# Reshaping a nanobody's interface with a peptidase C39 protein

The starting design was a nanobody (VHH) modelled against a largely hydrophobic surface of strands and loops on a peptidase C39 domain-containing protein from Cyanophyceae.

Target sequence: MEQLGLNPNCERHLTIADLVALKQMAVLHVMEPVSGTKNQHAIALLDIDPIKEKVTVANPLYGIQEKKFSDLKDYWLEDAIFVTASQK

Starting nanobody: EVQLVESGGGLVQPGGSLRLSCAASDYTSGTIFMGWYRQAPGKGREFVAAIMPDGSTAYADSVKGRFTISRDNSKNTVYLQMNSLRAEDTAVYYCAALLYSGESSLYWGQGTQVTVSS

Computed backbone of the complex, before any changes:
Amino acid sequence: MEQLGLNPNCERHLTIADLVALKQMAVLHVMEPVSGTKNQHAIALLDIDPIKEKVTVANPLYGIQEKKFSDLKDYWLEDAIFVTASQK
Amino acid sequence: EVQLVESGGGLVQPGGSLRLSCAASDYTSGTIFMGWYRQAPGKGREFVAAIMPDGSTAYADSVKGRFTISRDNSKNTVYLQMNSLRAEDTAVYYCAALLYSGESSLYWGQGTQVTVSS
């Protein structure tokens, strides 16, 4: 079991272009307004389409969502946890 | 620890069908999604389909209308029904599961080969 919060592929201060370049599934932290209060939580980046400038995410609060890059930038905390462990 | 075991791959003619299965050893309430990615020779791994606990689903544009993801909660198993298969669907298909319960854990299966060839 890895230590809490020490995922070896956790990166910070990322941009949308960084997500496109890596082309990997990632966990993103976002700040969602819930009941009038903003709350940080995790969503899964399932797919990214730089031509259509959209992402597909699995959001535990709202289910599957497609979001434009601009909408993602509004609430994403510019981090990502990439899991590139051996996929043999 | 979650282990994912894929099955159902094989050799099939164009236009044929296959059903992939992914059995999870420990399907818990922390699951964000389960899904399928694929990797063709010389290409990167690409998204195919995903399903969330609430039943919502997503598909890559290239497979919409031909592939269907589903889940059997009683067996901790996710399925990918692949219809109208084409040569470009040839790839190793990987099951993926993302869990979150204070920390994120992404699990991959070992992959199952799907080959579409006449």

All structures and binding effects described here were computed rather than measured. Numbering is sequential along each chain and follows no antibody scheme.

The nanobody's Phe33, in CDR1, lay against target Met25, Ala44, Leu46 and Ala58. In CDR2, Ala50 touched target Leu46, while Met52, Ser56 and the binder's own Ala58 gathered around target Ile64. In CDR3, Leu98 met target Val27 and Ala44, and Leu106 met target Met25 and Val83. The framework also took part: Tyr37 hydrogen-bonded to the backbone of target Leu46, and Asp61 formed a salt bridge with target Lys52. This design was the first running best.

## 1. Ser104 to Trp, Leu106 to Ile

Mutating Ser104 to Trp and Leu106 to Ile in CDR3 was predicted to boost binding. Serine had only grazed target Val27, whereas tryptophan rested against both Val27 and Ala42. Isoleucine kept leucine's partners, target Met25 and Val83. The broad indole ring plausibly buried more nonpolar surface, although the mutations were not tested separately. Both were carried forward in the new running best.

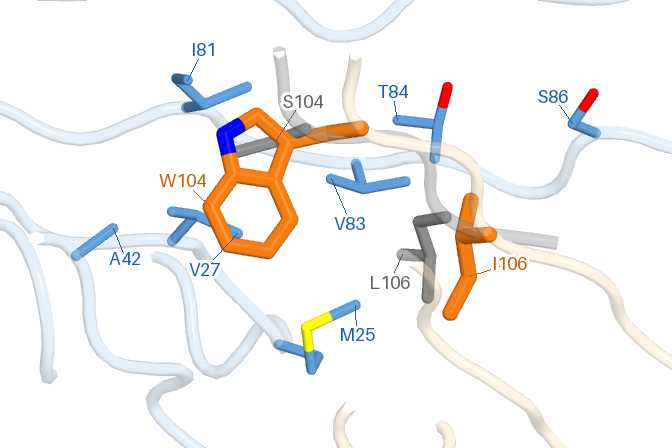
Ser104 to Trp and Leu106 to Ile near target Met25, Val27, Ala42 and Val83, with old side chains gray, new ones orange and target residues blue. Each close-up shows one of several predicted models, with close polar atoms joined by dashes; a bond that most other predictions lack is treated as absent in the text.

## 2. Ile32 to Glu, Met52 to Leu

The predicted effect of Ile32 to Glu with Met52 to Leu was strongly negative. In CDR1, glutamate gave up isoleucine's light contacts with target Ala44, Ala58 and Pro60. Leucine held target Gly63 and Ile64 but lacked methionine's reach to Ala58 and Asn59. The nanobody shifted and its Ser56 lost its hydrogen bond. Either a charge beside a nonpolar patch or a shorter, branched side chain could have unsettled the fit.

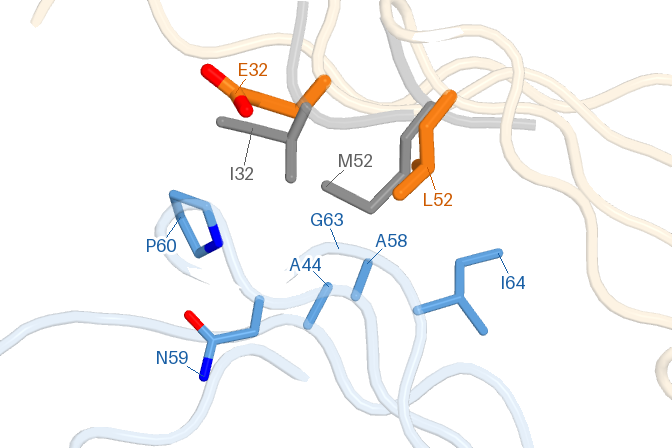
Ile32 to Glu and Met52 to Leu, with target Ala44, Ala58, Asn59, Pro60 and Ile64.

## 3. Ser56 to Leu, Ala58 to Phe

Ser56 to Leu and Ala58 to Phe, both in CDR2, were predicted to diminish binding sharply. Both original residues had touched target Ile64, with serine hydrogen-bonding to its backbone. The mutant could not be placed reliably, so its contacts were unknown. Losing the hydroxyl and crowding a tight spot were both possible causes.

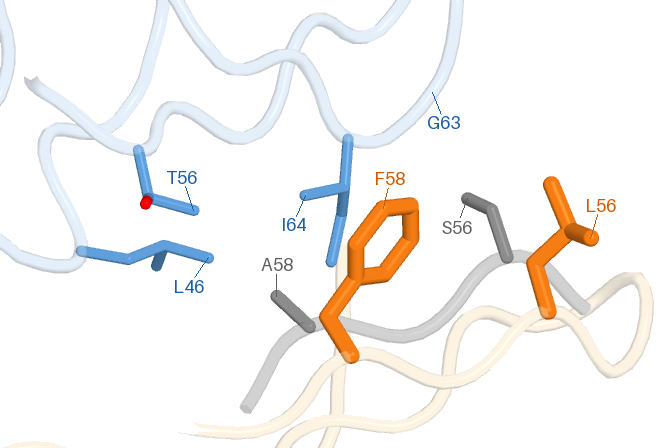
Ser56 to Leu and Ala58 to Phe, with target Leu46, Thr56, Gly63 and Ile64.

## 4. Trp104 to Phe, Ser105 to Glu

Trp104 to Phe with Ser105 to Glu left predicted binding about the same. Phenylalanine retained target Val27 and Ala42 and also met Val83, suggesting that a smaller aromatic ring could serve here. Binder Ser105 had no lasting contact, and glutamate merely brushed target Val83. The running best kept Trp104 and Ser105.

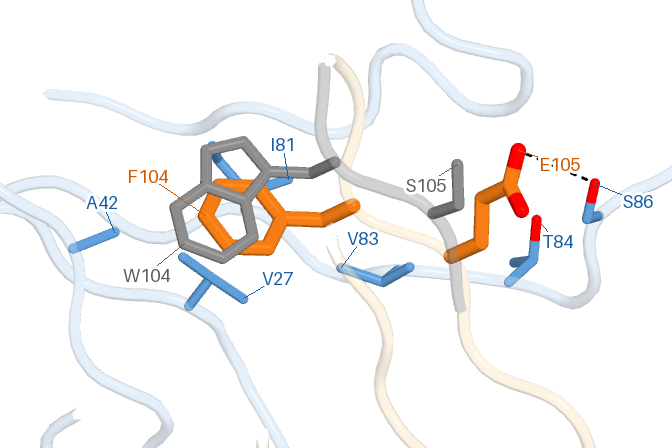
Trp104 to Phe and Ser105 to Glu, with target Val27, Ala42, Ile81 and Val83.

## 5. Phe33 to Gln, Ala58 to Ser

Changing Phe33 to Gln and Ala58 to Ser had a strongly negative predicted effect. No dependable bound arrangement emerged. Phenylalanine had covered target Met25, Ala44, Leu46 and Ala58, and alanine had touched target Ile64. Both replacements were polar, and probably poorer partners for these greasy surfaces.

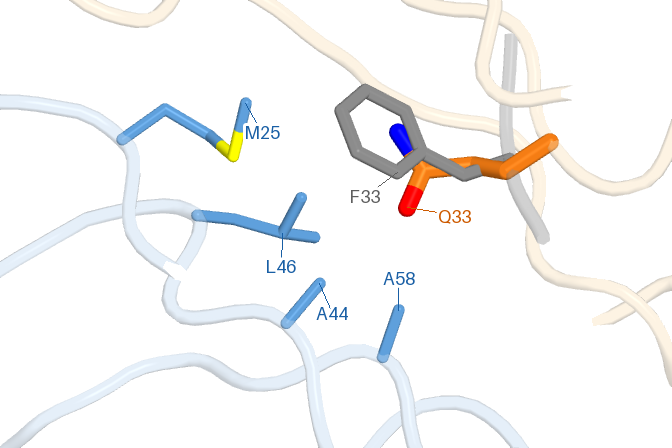
Phe33 to Gln, overlaid on the earlier design's pose, with target Met25, Ala44, Leu46 and Ala58.

## 6. Ile32 to Thr, Ala50 to Gly

Ile32 to Thr with Ala50 to Gly was predicted to diminish binding. Threonine lost isoleucine's faint contacts, while glycine left target Leu46 and only skimmed Ile64. Binder Phe33 also traded target Met25, Ala44 and Ala58 for Ile64. Trimming nearby side chains may have removed support for that ring.

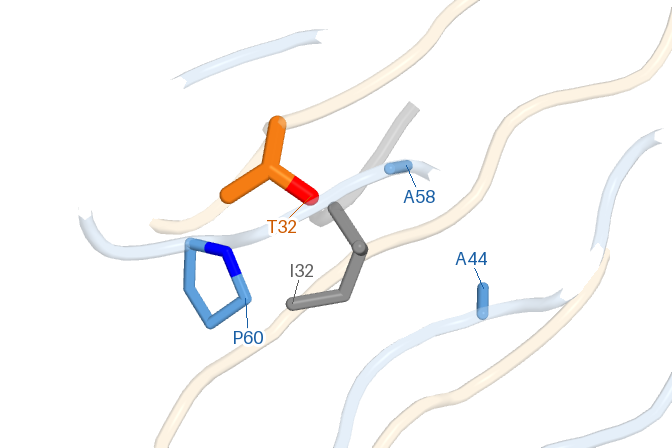
Ile32 to Thr, with target Ala44, Ala58 and Pro60.

## 7. Met52 to Leu, Ala58 to Leu

For Met52 to Leu with Ala58 to Leu, the predicted effect was strongly negative. Methionine had stretched across target Ala58, Asn59, Gly63 and Ile64, and the binder's alanine had sat beside Ile64. The mutant's placement was too uncertain to read contacts from, but branched leucines may have fitted poorly around that target residue.

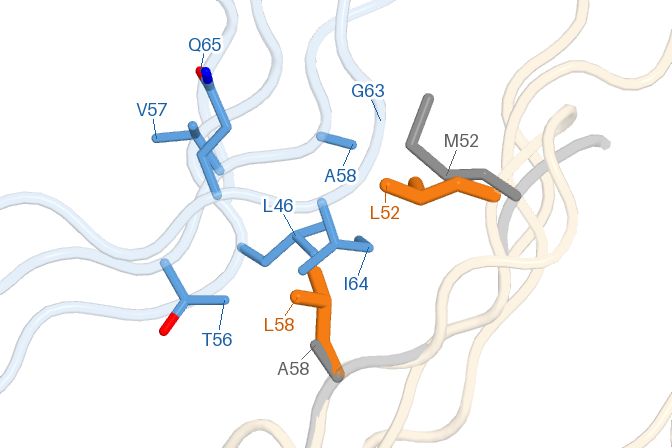
Met52 to Leu and Ala58 to Leu, overlaid on the earlier design's pose, with target Leu46, Ala58, Gly63 and Ile64.

## 8. Met52 to Tyr, Thr57 to Ile

The CDR2 mutations Met52 to Tyr and Thr57 to Ile were predicted to diminish binding greatly. Tyrosine kept target Gly63 and Ile64 but lost Ala58 and Asn59, while binder position 57 stayed marginal. The nanobody moved, drawing its Phe33 off target Met25, Ala44 and Leu46. A rigid ring perhaps could not follow the surface as flexible methionine had.

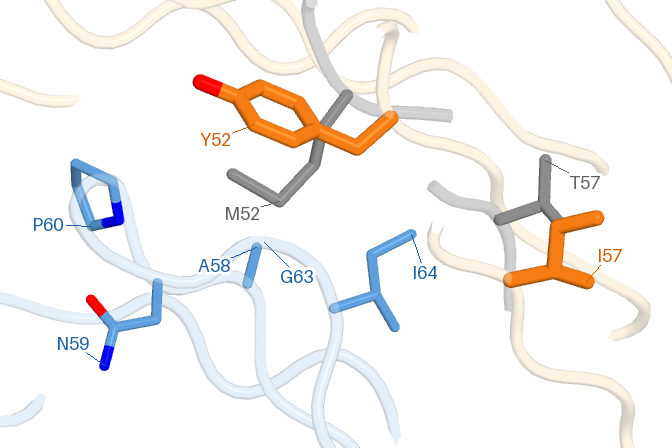
Met52 to Tyr and Thr57 to Ile, with target Ala58, Asn59, Gly63 and Ile64.

## 9. Leu98 to Ile, Tyr107 to Trp

In CDR3, Leu98 to Ile with Tyr107 to Trp had a large negative predicted effect. Isoleucine touched target Met25, as leucine did in the running best, and tryptophan reached target Gln87 where tyrosine had grazed Ser86. However, the nanobody settled differently. Its Trp104 gained partners, but Phe33 lost target Ala44 and Met52 lost target Ala58 and Asn59. The new contacts apparently did not make up for the disturbed center.

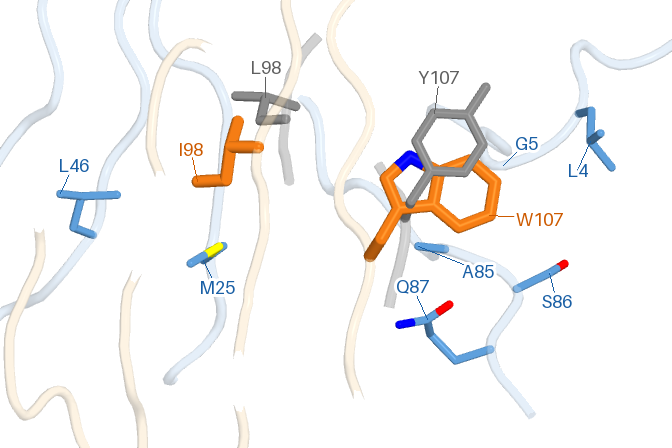
Leu98 to Ile and Tyr107 to Trp, with target Met25, Leu46, Ser86 and Gln87.

## 10. Met34 to Arg, Asp54 to Asn

The predicted effect of Met34 to Arg with Asp54 to Asn was positive. Position 34, in CDR1, had no lasting target contact before or after. In CDR2, asparagine brushed target Tyr62 as well as Gly63, which aspartate had already grazed. Elsewhere, binder Trp104 gained target Ile81 and Leu98 lost target Met25. The pair made the binder's charge more positive, but these modest contact changes did not clearly explain the gain. Both mutations joined the running best.

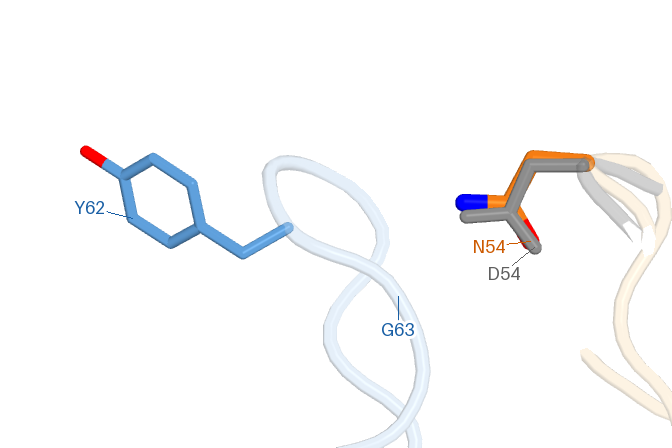
Asp54 to Asn, with target Tyr62 and Gly63.

## 11. Trp104 to Gln, Ile106 to Gln

Trp104 to Gln and Ile106 to Gln were together predicted to diminish binding. Tryptophan had covered target Val27, Ala42, Ile81 and Val83, whereas glutamine only skimmed Val27 and Ala42. Binder Gln106 kept target Met25 and Val83 but lost Thr84. Polar amides seemed a poor substitute for hydrophobic bulk on this patch.

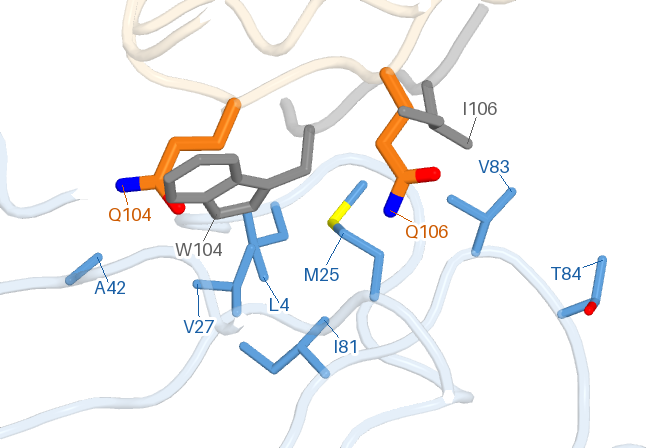
Trp104 to Gln and Ile106 to Gln, with target Met25, Val27, Ala42, Ile81 and Val83.

## 12. Ile32 to Thr, Asn54 to Gln

The mutant combining Ile32 to Thr and Asn54 to Gln had a negative predicted effect. Threonine kept isoleucine's light contacts, and glutamine grazed target Asn59, Pro60 and Gly63 instead of Tyr62 and Gly63. The cost may have been indirect: despite gains elsewhere, binder Ala50, Met52 and Trp104 lost target Leu46, Asn59 and Ile81, respectively.

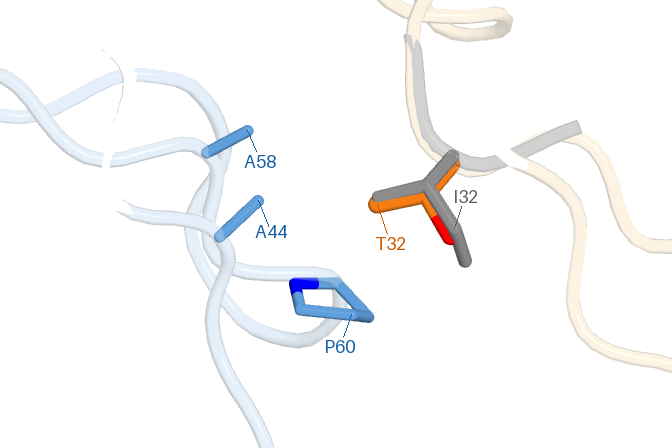
Ile32 to Thr beside target Ala44, Ala58 and Pro60.

## 13. Ala50 to Lys, Ser105 to Leu

Ala50 to Lys with Ser105 to Leu was predicted to diminish binding severely. The modelling gave no trustworthy complex. Alanine had sat directly against target Leu46, while serine had only brushed target Val83. A long, charged lysine in alanine's small nonpolar space was the likelier problem, though it was not tested alone.

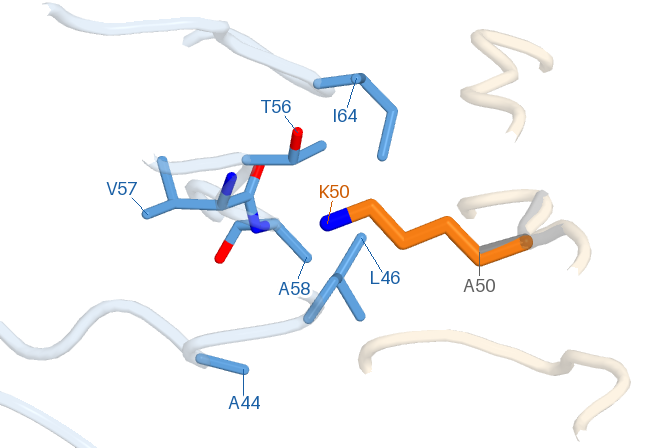
Ala50 to Lys, overlaid on the earlier design's pose, with target Ala44, Leu46, Ala58 and Ile64.

## 14. Leu98 to Arg, Ile106 to Val

With Leu98 to Arg and Ile106 to Val, the predicted effect was strongly negative. Leucine had touched target Val83 in the running best. Arginine lay against Met25 and Val27 instead, possibly burying a charge among nonpolar groups. The shorter valine lost target Thr84, and binder Trp104 lost target Val83.

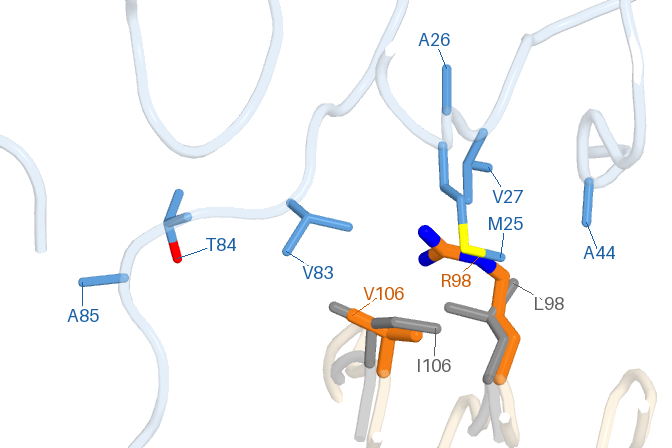
Leu98 to Arg and Ile106 to Val, with target Met25, Val27, Val83 and Thr84.

## 15. Ala58 to Met, Tyr107 to Val

Mutating Ala58 to Met and Tyr107 to Val was predicted to diminish binding sharply. Where this mutant would sit remained unresolved. Tyrosine had no persistent target contact in the running best, whereas alanine adjoined target Ile64. Crowding at binder position 58 was plausible, although tyrosine might also have supported the shape of CDR3.

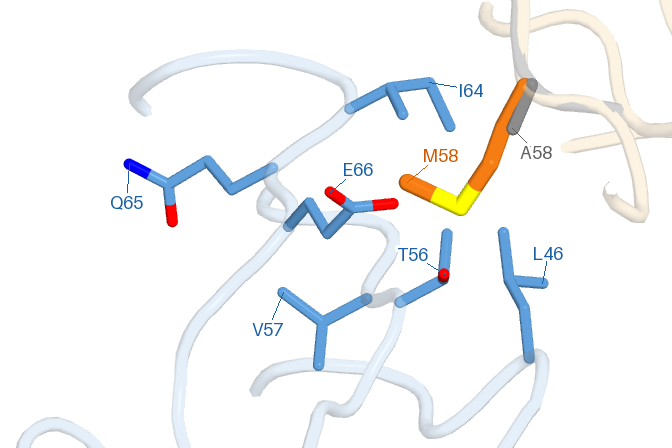
Ala58 to Met, overlaid on the earlier design's pose, with target Leu46, Thr56, Ile64 and Glu66.

## 16. Ser56 to Phe, Ile106 to Ser

Ser56 to Phe with Ile106 to Ser produced a large negative predicted effect. Phenylalanine lay against target Gly63 and Ile64, but the hydrogen bond to the Ile64 backbone was gone. Binder Ser106 retained target Val83 while losing Met25 and Thr84. Both the missing bond and the thinner hydrophobic cover could have contributed.

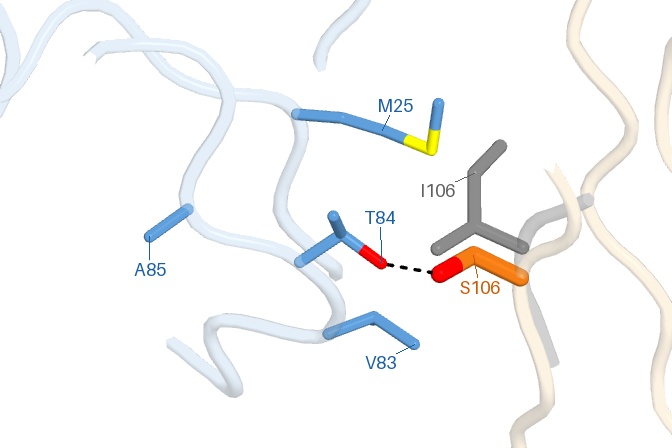
Ile106 to Ser, with target Met25, Val83, Thr84 and Ala85.

## 17. Ala50 to Asn, Ser56 to Ala

Ala50 to Asn and Ser56 to Ala were predicted to diminish binding greatly. No reliable binding geometry was found. Asparagine added polar bulk where alanine had met target Leu46, and removing serine's hydroxyl may have cost the hydrogen bond to target Ile64.

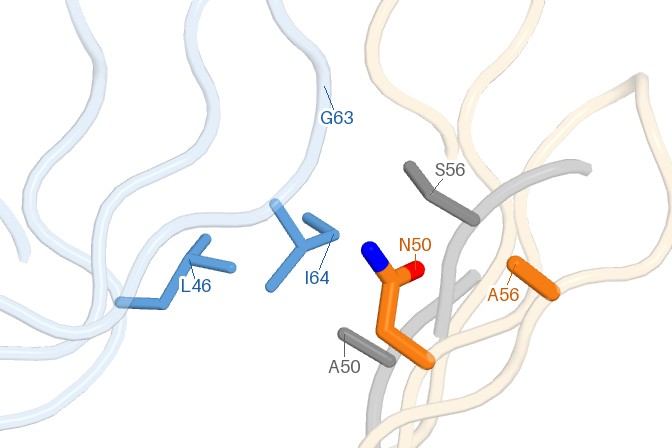
Ala50 to Asn and Ser56 to Ala, with target Leu46, Gly63 and Ile64.

## 18. Ser56 to Asn, Ile106 to Leu

The predicted effect of Ser56 to Asn with Ile106 to Leu was roughly neutral. Asparagine preserved the hydrogen bond to the backbone of target Ile64, which may explain why it was tolerated. Leucine kept target Met25 and Val83, lost Thr84 and added a hydrogen bond between its own backbone and that of target Ser86. Neither mutation was carried forward.

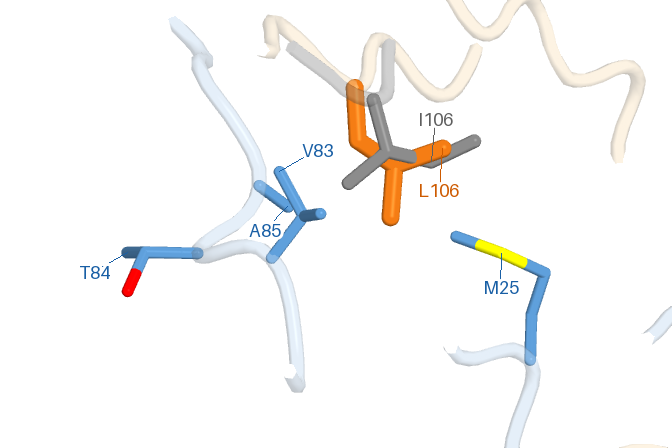
Ile106 to Leu, with target Met25, Val83, Thr84 and Ala85.

## The overall best and what the target wants

Mutant 10 was the overall best, carrying Met34 to Arg, Asp54 to Asn, Ser104 to Trp and Leu106 to Ile. Its predicted binding was far better than the starting design's, and its interface was modelled with confidence.

Final nanobody: EVQLVESGGGLVQPGGSLRLSCAASDYTSGTIFRGWYRQAPGKGREFVAAIMPNGSTAYADSVKGRFTISRDNSKNTVYLQMNSLRAEDTAVYYCAALLYSGEWSIYWGQGTQVTVSS

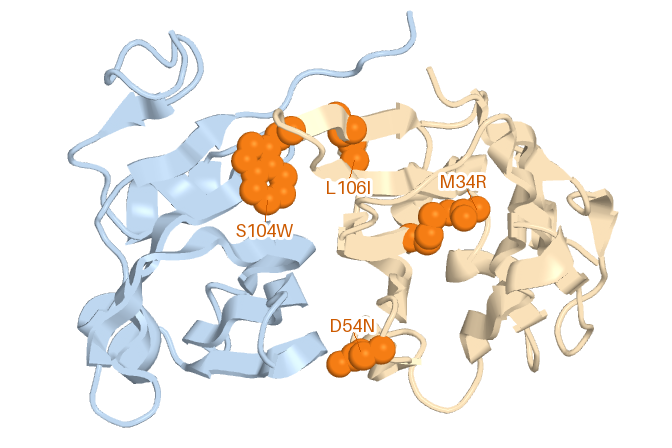
The whole final complex, with the target pale blue, the binder pale orange and side chains that differ from the start as orange spheres.

Because mutations came in pairs, preferences at single positions are inferences. The predictions favored hydrophobic cover from CDR3: an aromatic ring, Trp or Phe, at binder position 104 over target Val27, Ala42 and Val83, and Ile or Leu at 106 against target Met25 and Val83. They also favored keeping binder Leu98 and Ile32.

At the center, they favored binder Phe33 over target Met25, Ala44 and Leu46, flexible Met52 reaching from target Ala58 to Ile64, and small alanines at binder positions 50 and 58. Binder position 56 did best with a compact polar residue, Ser or Asn, hydrogen-bonded to the backbone of target Ile64. The framework contacts of Tyr37, Phe47 and Asp61 were present in both the starting and final designs, but were never probed. Binder Arg34 and Asn54 helped as a pair, for unclear reasons.

The predictions argued against charged or polar groups on the hydrophobic patches, extra bulk at binder positions 50 and 58, nonpolar residues at 56, and new contacts gained at the cost of displacing Phe33 or Met52.